Client: The target is a bacterial SAM-dependent methyltransferase: MGKPKSKDKSKSKLKTSKKSQHTQAETADKYRCYQLSVQEPEHEAEFFDDVYQQEYDRKPVTLREDFCGTHAVCCEWVKLDDDKTALGVDLDPECVEWGIANNQSELTDEQRTRITLELDDVRTVSKQKYDILAAQNFSFWLFKTRKELLEYLKIAHKNLGKEGMMVMDMMGGGECYVPQEEERDIDGKFTYVWEQHSYNPITHDASFYIHFRFKDGSEIHRAFEYHWRFWSIPEVRELLEEAGFSKTEVFWEGEDEDGEGDDNWETTEEAYPDPSWICYITAYK

The starting minibinder is: DFDEEILELLRELGRALRRDDPAARDIARELAEAIARAGGPFFEAHSEALEDAIDDSDDDDDDDFSSLRFFYQEFLYEFFLFLYERREER

Modelled complex:
Amino acid sequence: MGKPKSKDKSKSKLKTSKKSQHTQAETADKYRCYQLSVQEPEHEAEFFDDVYQQEYDRKPVTLREDFCGTHAVCCEWVKLDDDKTALGVDLDPECVEWGIANNQSELTDEQRTRITLELDDVRTVSKQKYDILAAQNFSFWLFKTRKELLEYLKIAHKNLGKEGMMVMDMMGGGECYVPQEEERDIDGKFTYVWEQHSYNPITHDASFYIHFRFKDGSEIHRAFEYHWRFWSIPEVRELLEEAGFSKTEVFWEGEDEDGEGDDNWETTEEAYPDPSWICYITAYK
Amino acid sequence: DFDEEILELLRELGRALRRDDPAARDIARELAEAIARAGGPFFEAHSEALEDAIDDSDDDDDDDFSSLRFFYQEFLYEFFLFLYERREER
């Protein structure tokens, strides 16, 4: 009997709504919500460019983005310099399609010609070698075993030139294992929700969801879902070395006077064990 | 569904071109047949360009498949825009 009372109080208002009005969730674009909430493609492209130059003392030219999705980072990469090129690799045609229509539309025709897309498994070797190979947003966590991840890292290594750099991001900390939801307001327009749904300590299997909640009370429920293996920094660094990379570095964000991240990323071998953190890992040929 | 067939052929063609595999020409001919079966203004607009790129690839001196690579990248872009626009109209 609970449905009728809840229905009476709110659903009568919905029934009297103007014709042709839709909920915010029904008109929202989940890929745009994701990009606004999760990605900083201008920052990522600049970070790759800067870190590469710190290591090799020259500007990088060729980027390969594995798990590129909507390939927003590829788009920002080609904007940085007129000789920069990008290859985006992703198996999911829907994400790639959306990126063409919504991210590439902001490019000049000349910039667009410097992006190549491949609808393939990232475990592919190209004849061209790249200065930078990036796998962002914890995407490589879809590899569930040491053997699978090592296979991928060996292929990534083969795709890099003599002065090559691989870049990955990771999250961690004790809080990441706890079932919970974390909310963040996005420009007063909607709420981004990160759900840590489950974690198995025996296998390190973990499931996560992204929801988008709107001011009118509507929701895109489980807009994105992830079924990953949780990896630790030492595991990944050891596998990178086993794959043939000559060294690895870990980038940690600095803190301001209030203990908040200051957007200044520097290499380190020691970090305070925050309950929740994100880092970059770089690996060099 | 012709969209899935064309997508799979594009994956195969991309792989073959990446490897300079002579099979790229045969895969491109299969793609030409698939777009002919699909029909309609979009696919008909690309048929001549694909046939020309296939013909250029028959040159014994064209070991890098330059015309097929150009077609592949342009068609991939245009095909995904076509799919996106069709979905938005529904």

Consultant: Every structure and outcome here is predicted, and none comes from a binding measurement.

Client: What does mutating the binder's Arg11 to Ser do?

Consultant: The mutant scores below the starting design. In helix 1, Arg11 rests against target Leu119 and hydrogen-bonds to the backbone of Leu91 and Leu119. Serine keeps only the Leu119 bond, probably because it lacks the reach.

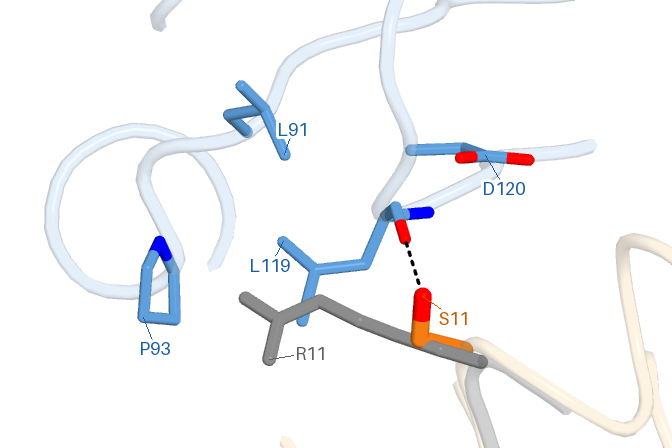
Arg11 to Ser near target Leu91 and Leu119, with the old side chain gray, the new one orange and target residues blue. The close-ups each come from a single predicted structure, whose polar contacts are dashed; the text counts only contacts that most of the models share.

Client: What about Arg18 to Tyr with Gln73 to Tyr?

Consultant: That pair is a far poorer predicted binder. Arg18, in helix 1, forms salt bridges with target Glu118 and Asp120, while Gln73, in helix 4, only grazes the target. Losing the charge is a plausible cause, but the mutant has no reliable placement, and neither mutation is isolated.

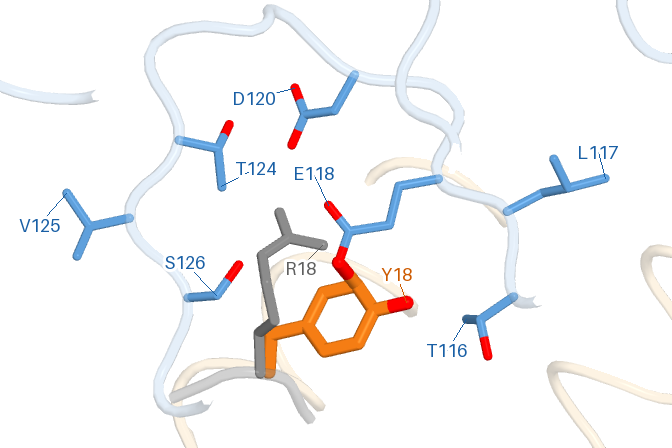
Arg18 to Tyr near target Glu118, Asp120 and Ser126.

Client: And Tyr77 to Phe?

Consultant: It scores about level with the start, which remains the running best. Either ring at this helix 4 position lies against target Ile100, Gln104 and Arg112, so the hydroxyl appears dispensable.

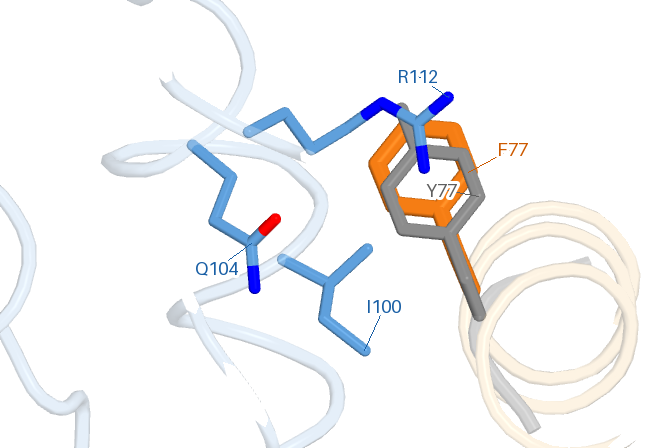
Tyr77 to Phe beside target Ile100, Gln104 and Arg112.

Client: How does Gln73 to Asn with Leu76 to Met fare?

Consultant: It scores far above the start and becomes the running best, so both mutations carry forward. In helix 4, Met76 keeps leucine's contact with target Leu117 and also reaches Leu119, while Asn73 stays peripheral. Binder Leu7 now meets target Leu119 too, and binder Arg18 gains a backbone hydrogen bond with target Lys127. The longer, flexible methionine may fill this hydrophobic patch better, though the credit belongs to the pair.

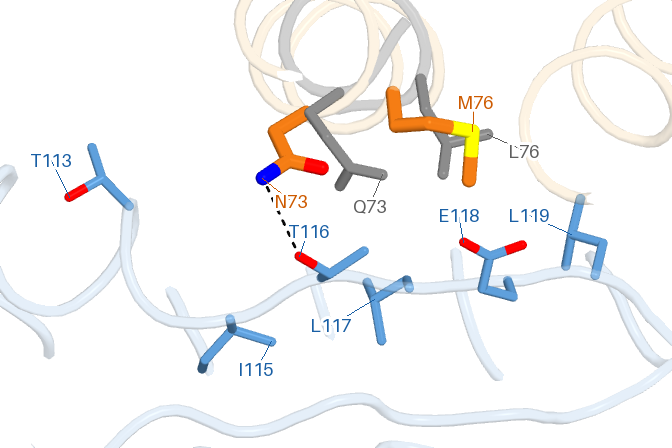
Gln73 to Asn and Leu76 to Met near target Thr116, Leu117 and Leu119.

Client: What happens with Arg11 to Tyr?

Consultant: The mutant heavily underperforms the running best in silico. Tyrosine lies against target Leu119 and Asp120 but loses arginine's backbone hydrogen bonds. Bulk apparently cannot replace them.

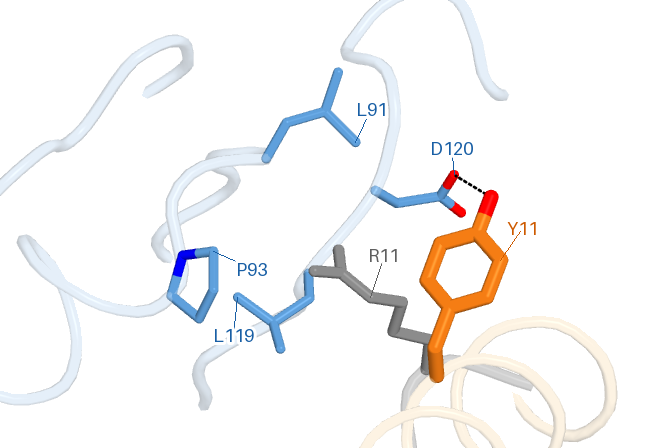
Arg11 to Tyr near target Leu91, Leu119 and Asp120.

Client: And Arg11 to Gln together with Arg15 to Tyr?

Consultant: This scores far below the running best, with no dependable bound structure. It removes the arginine that bonds to the target's backbone and its helix 1 neighbour, which pairs with target Asp120. Either loss could contribute.

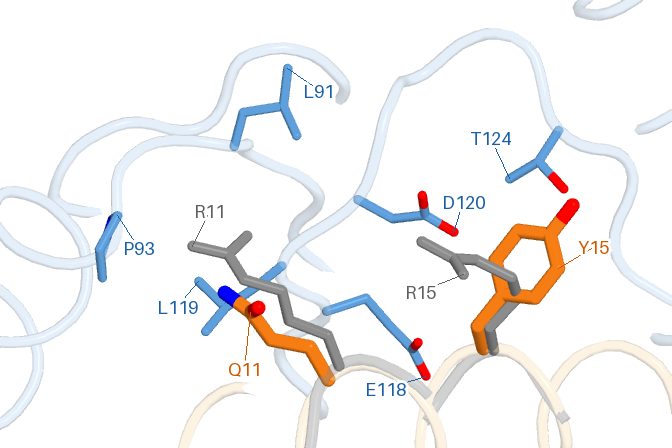
Arg11 to Gln and Arg15 to Tyr, overlaid on the earlier pose near target Leu91, Leu119 and Asp120.

Client: What does Leu7 to Glu give?

Consultant: A much poorer predicted binder, whose position on the target is uncertain. Leu7, in helix 1, covers target Pro93 and Leu119, and a carboxylate is probably costly to bury against those nonpolar residues.

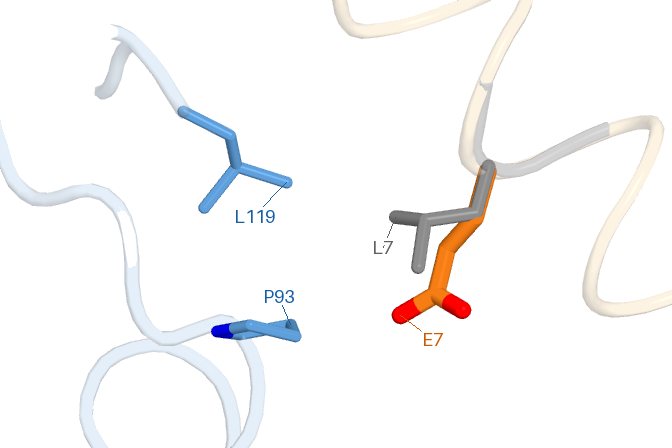
Leu7 to Glu, overlaid on the earlier pose near target Pro93 and Leu119.

Client: How about Tyr77 to Glu?

Consultant: It underperforms by a wide margin in silico. The ring's contacts with target Ile100, Gln104 and Arg112 vanish, and the binder sits differently, its glutamate just brushing target Glu94. Since phenylalanine is tolerated, the ring's packing seems to be what matters.

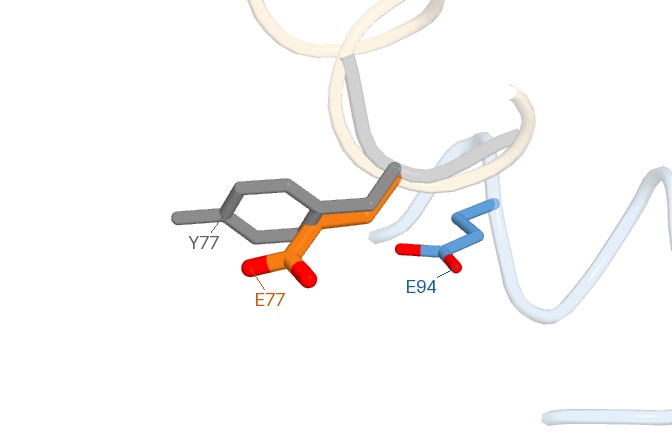
Tyr77 to Glu near target Glu94, with the old binder overlaid on the new pose.

Client: And Phe80 to Leu?

Consultant: That mutant scores below the running best. From helix 4, Phe80 spans target Pro93, Val96, Glu97, Ile100 and Leu119. Leucine lets go of Pro93, and binder Met76 loses target Leu117. The smaller side chain likely fills the site less completely, despite new contacts elsewhere.

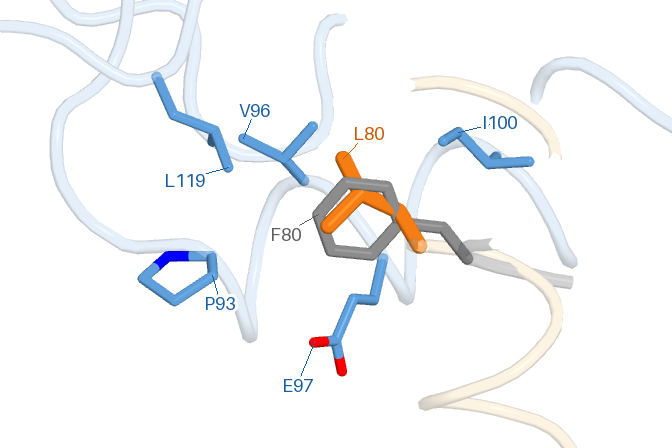
Phe80 to Leu among target Pro93, Val96, Ile100 and Leu119.

Client: What comes of Arg15 to His?

Consultant: It roughly ties in silico and is not kept. The salt bridge to target Asp120 becomes a hydrogen bond, with added packing against Asp120 and Thr124, which may compensate.

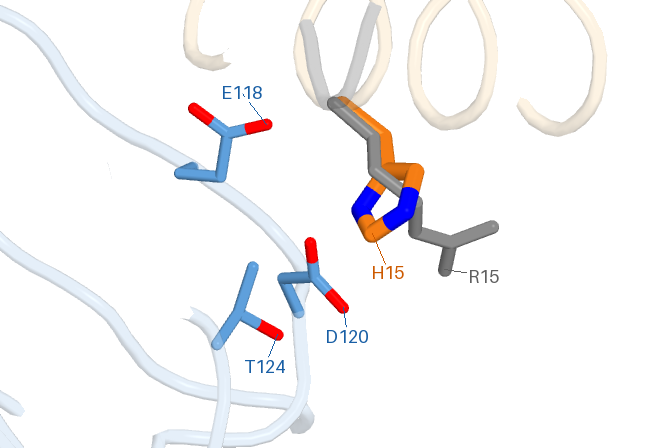
Arg15 to His near target Asp120 and Thr124.

Client: And Arg19 to Tyr?

Consultant: Predicted binding is essentially unchanged, and arginine stays. Tyrosine gives up a hydrogen bond to target Thr124 and only skims the surface, suggesting that this helix 1 position contributes little.

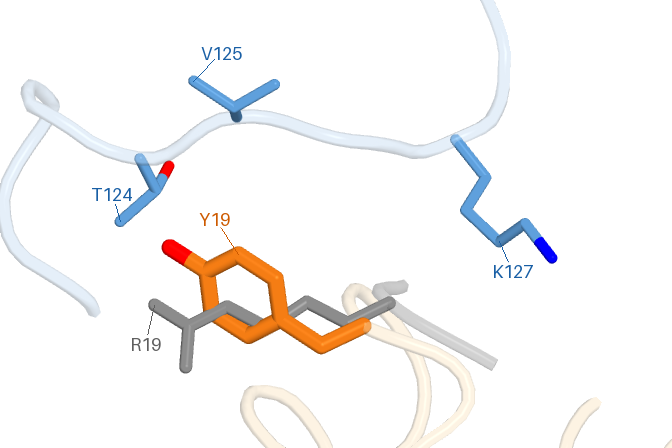
Arg19 to Tyr near target Thr124, Val125 and Lys127.

Client: How does Phe80 to His do?

Consultant: It is a far poorer predicted binder. Histidine still meets target Glu97 and Ile100 but loses Pro93, Val96 and Leu119. Set beside leucine's milder drop, this suggests that hydrophobicity matters more here than simply having a ring.

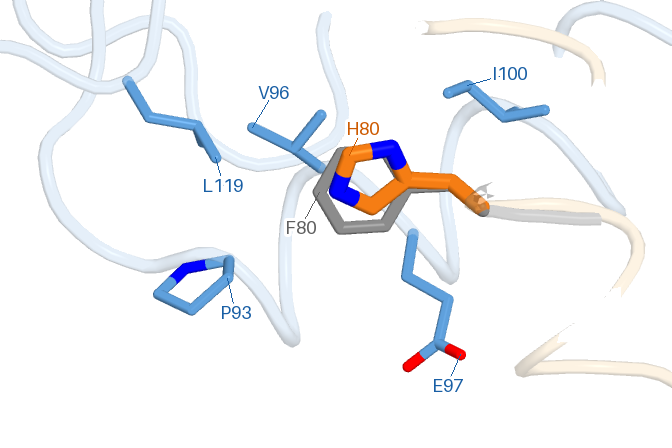
Phe80 to His among target Pro93, Val96, Glu97, Ile100 and Leu119.

Client: What about Leu7 to Tyr with Asp20 to Ala?

Consultant: Together they underperform in silico. Tyr7 retains leucine's contacts with target Pro93 and Leu119, though binder Phe80 loses target Val96. In a binder loop, alanine removes Asp20's salt bridge to target Lys127. Crowding by the ring or the lost charge could be responsible.

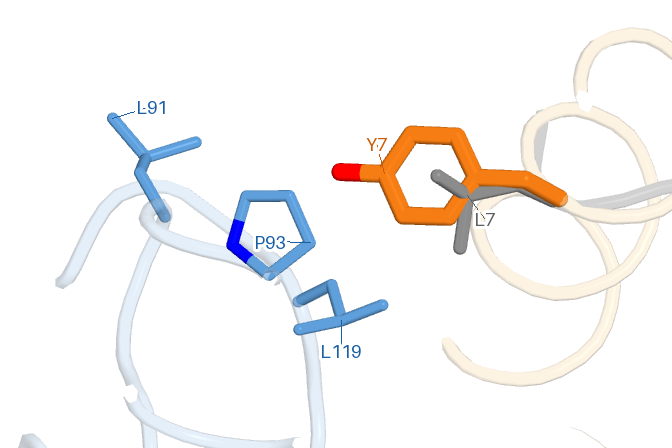
Leu7 to Tyr near target Leu91, Pro93 and Leu119.

Client: And Leu7 to Ile?

Consultant: This mutant outperforms the running best in silico and takes its place. Isoleucine stays against target Pro93 but no longer touches Leu119, so the contacts do not explain the gain. Its branched shape may simply sit more comfortably.

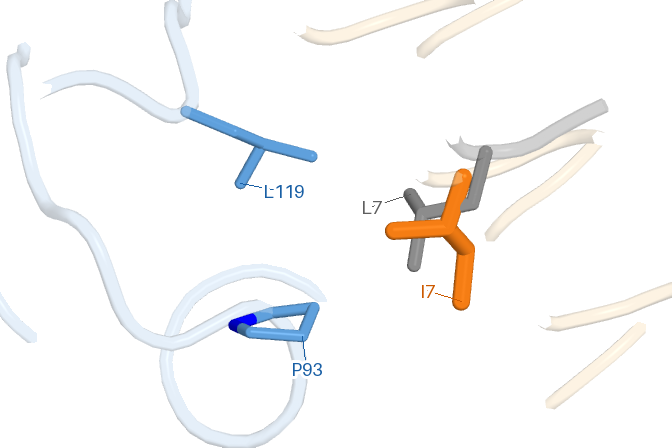
Leu7 to Ile near target Pro93 and Leu119.

Client: What follows from Arg11 to His with Leu83 to Gly?

Consultant: The pair scores far below the new running best and cannot be placed with confidence. Histidine may be too short for arginine's backbone bonds. Leu83 hardly meets target Glu97, but glycine could destabilize helix 4, so the cause is unresolved.

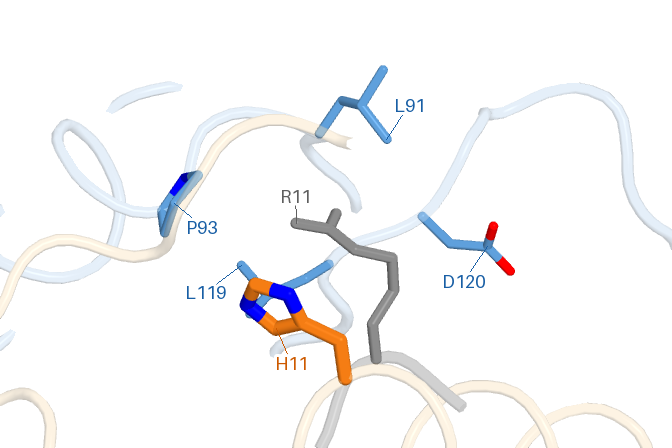
Arg11 to His, overlaid on the earlier pose near target Leu91 and Leu119.

Client: And Arg11 to Leu?

Consultant: It is a much poorer predicted binder. Leucine touches target Leu119, but its side chain cannot hydrogen-bond, and binder Ile7 and Phe80 lose target Pro93. As with serine and tyrosine, the bond to target Leu91 is gone, which points to arginine's long polar reach as the useful feature.

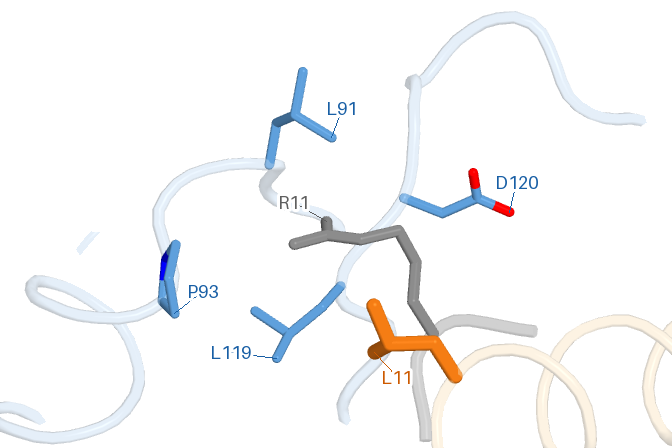
Arg11 to Leu near target Leu91, Pro93 and Leu119.

Client: How about Arg15 to Ala with Tyr84 to Met?

Consultant: In silico, that mutant underperforms severely. Alanine loses the salt bridge to target Asp120 without histidine's substitute bond. In helix 4, Met84 keeps contact with target Glu97 and Ala101 and adds Trp98, but drops tyrosine's hydrogen bond to Asn102. Either polar loss may matter.

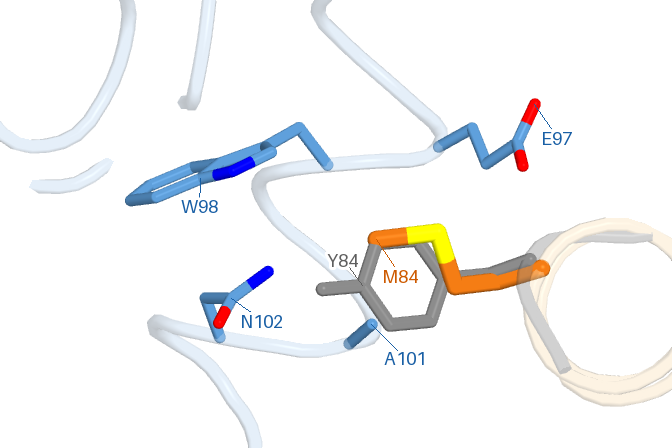
Tyr84 to Met near target Glu97, Trp98, Ala101 and Asn102.

Client: Which design is best overall?

Consultant: The one combining Leu7 to Ile, Gln73 to Asn and Leu76 to Met. It is a far better predicted binder than the start, with a confidently modelled interface.

Its sequence is: DFDEEIIELLRELGRALRRDDPAARDIARELAEAIARAGGPFFEAHSEALEDAIDDSDDDDDDDFSSLRFFYNEFMYEFFLFLYERREER

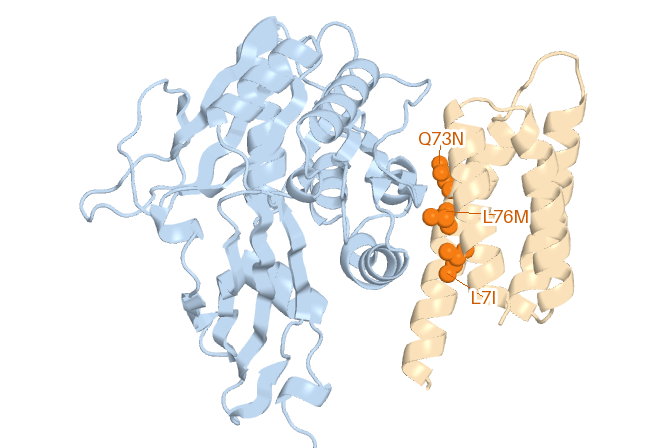
The final complex, with the target pale blue, the binder pale orange and side chains that differ from the start as orange spheres.

Client: What does this target want from a binder?

Consultant: The predictions favor a hydrophobic core over target Pro93, Ile100, Leu117 and Leu119. On the binder, that means isoleucine at 7, an aromatic ring at 77, phenylalanine at 80, and methionine at 76 accompanied by asparagine at 73.

Around that core, they favor binder Arg11 bonding to the target's backbone, and arginine or histidine at 15 to engage target Asp120. Binder Arg18, facing the target's acidic residues, and binder Tyr84 look worth keeping, though that evidence comes from paired mutations. Binder position 19 appears more forgiving.

They disfavor replacing binder Arg11, putting glutamate at 7 or 77, and making 80 smaller or more polar.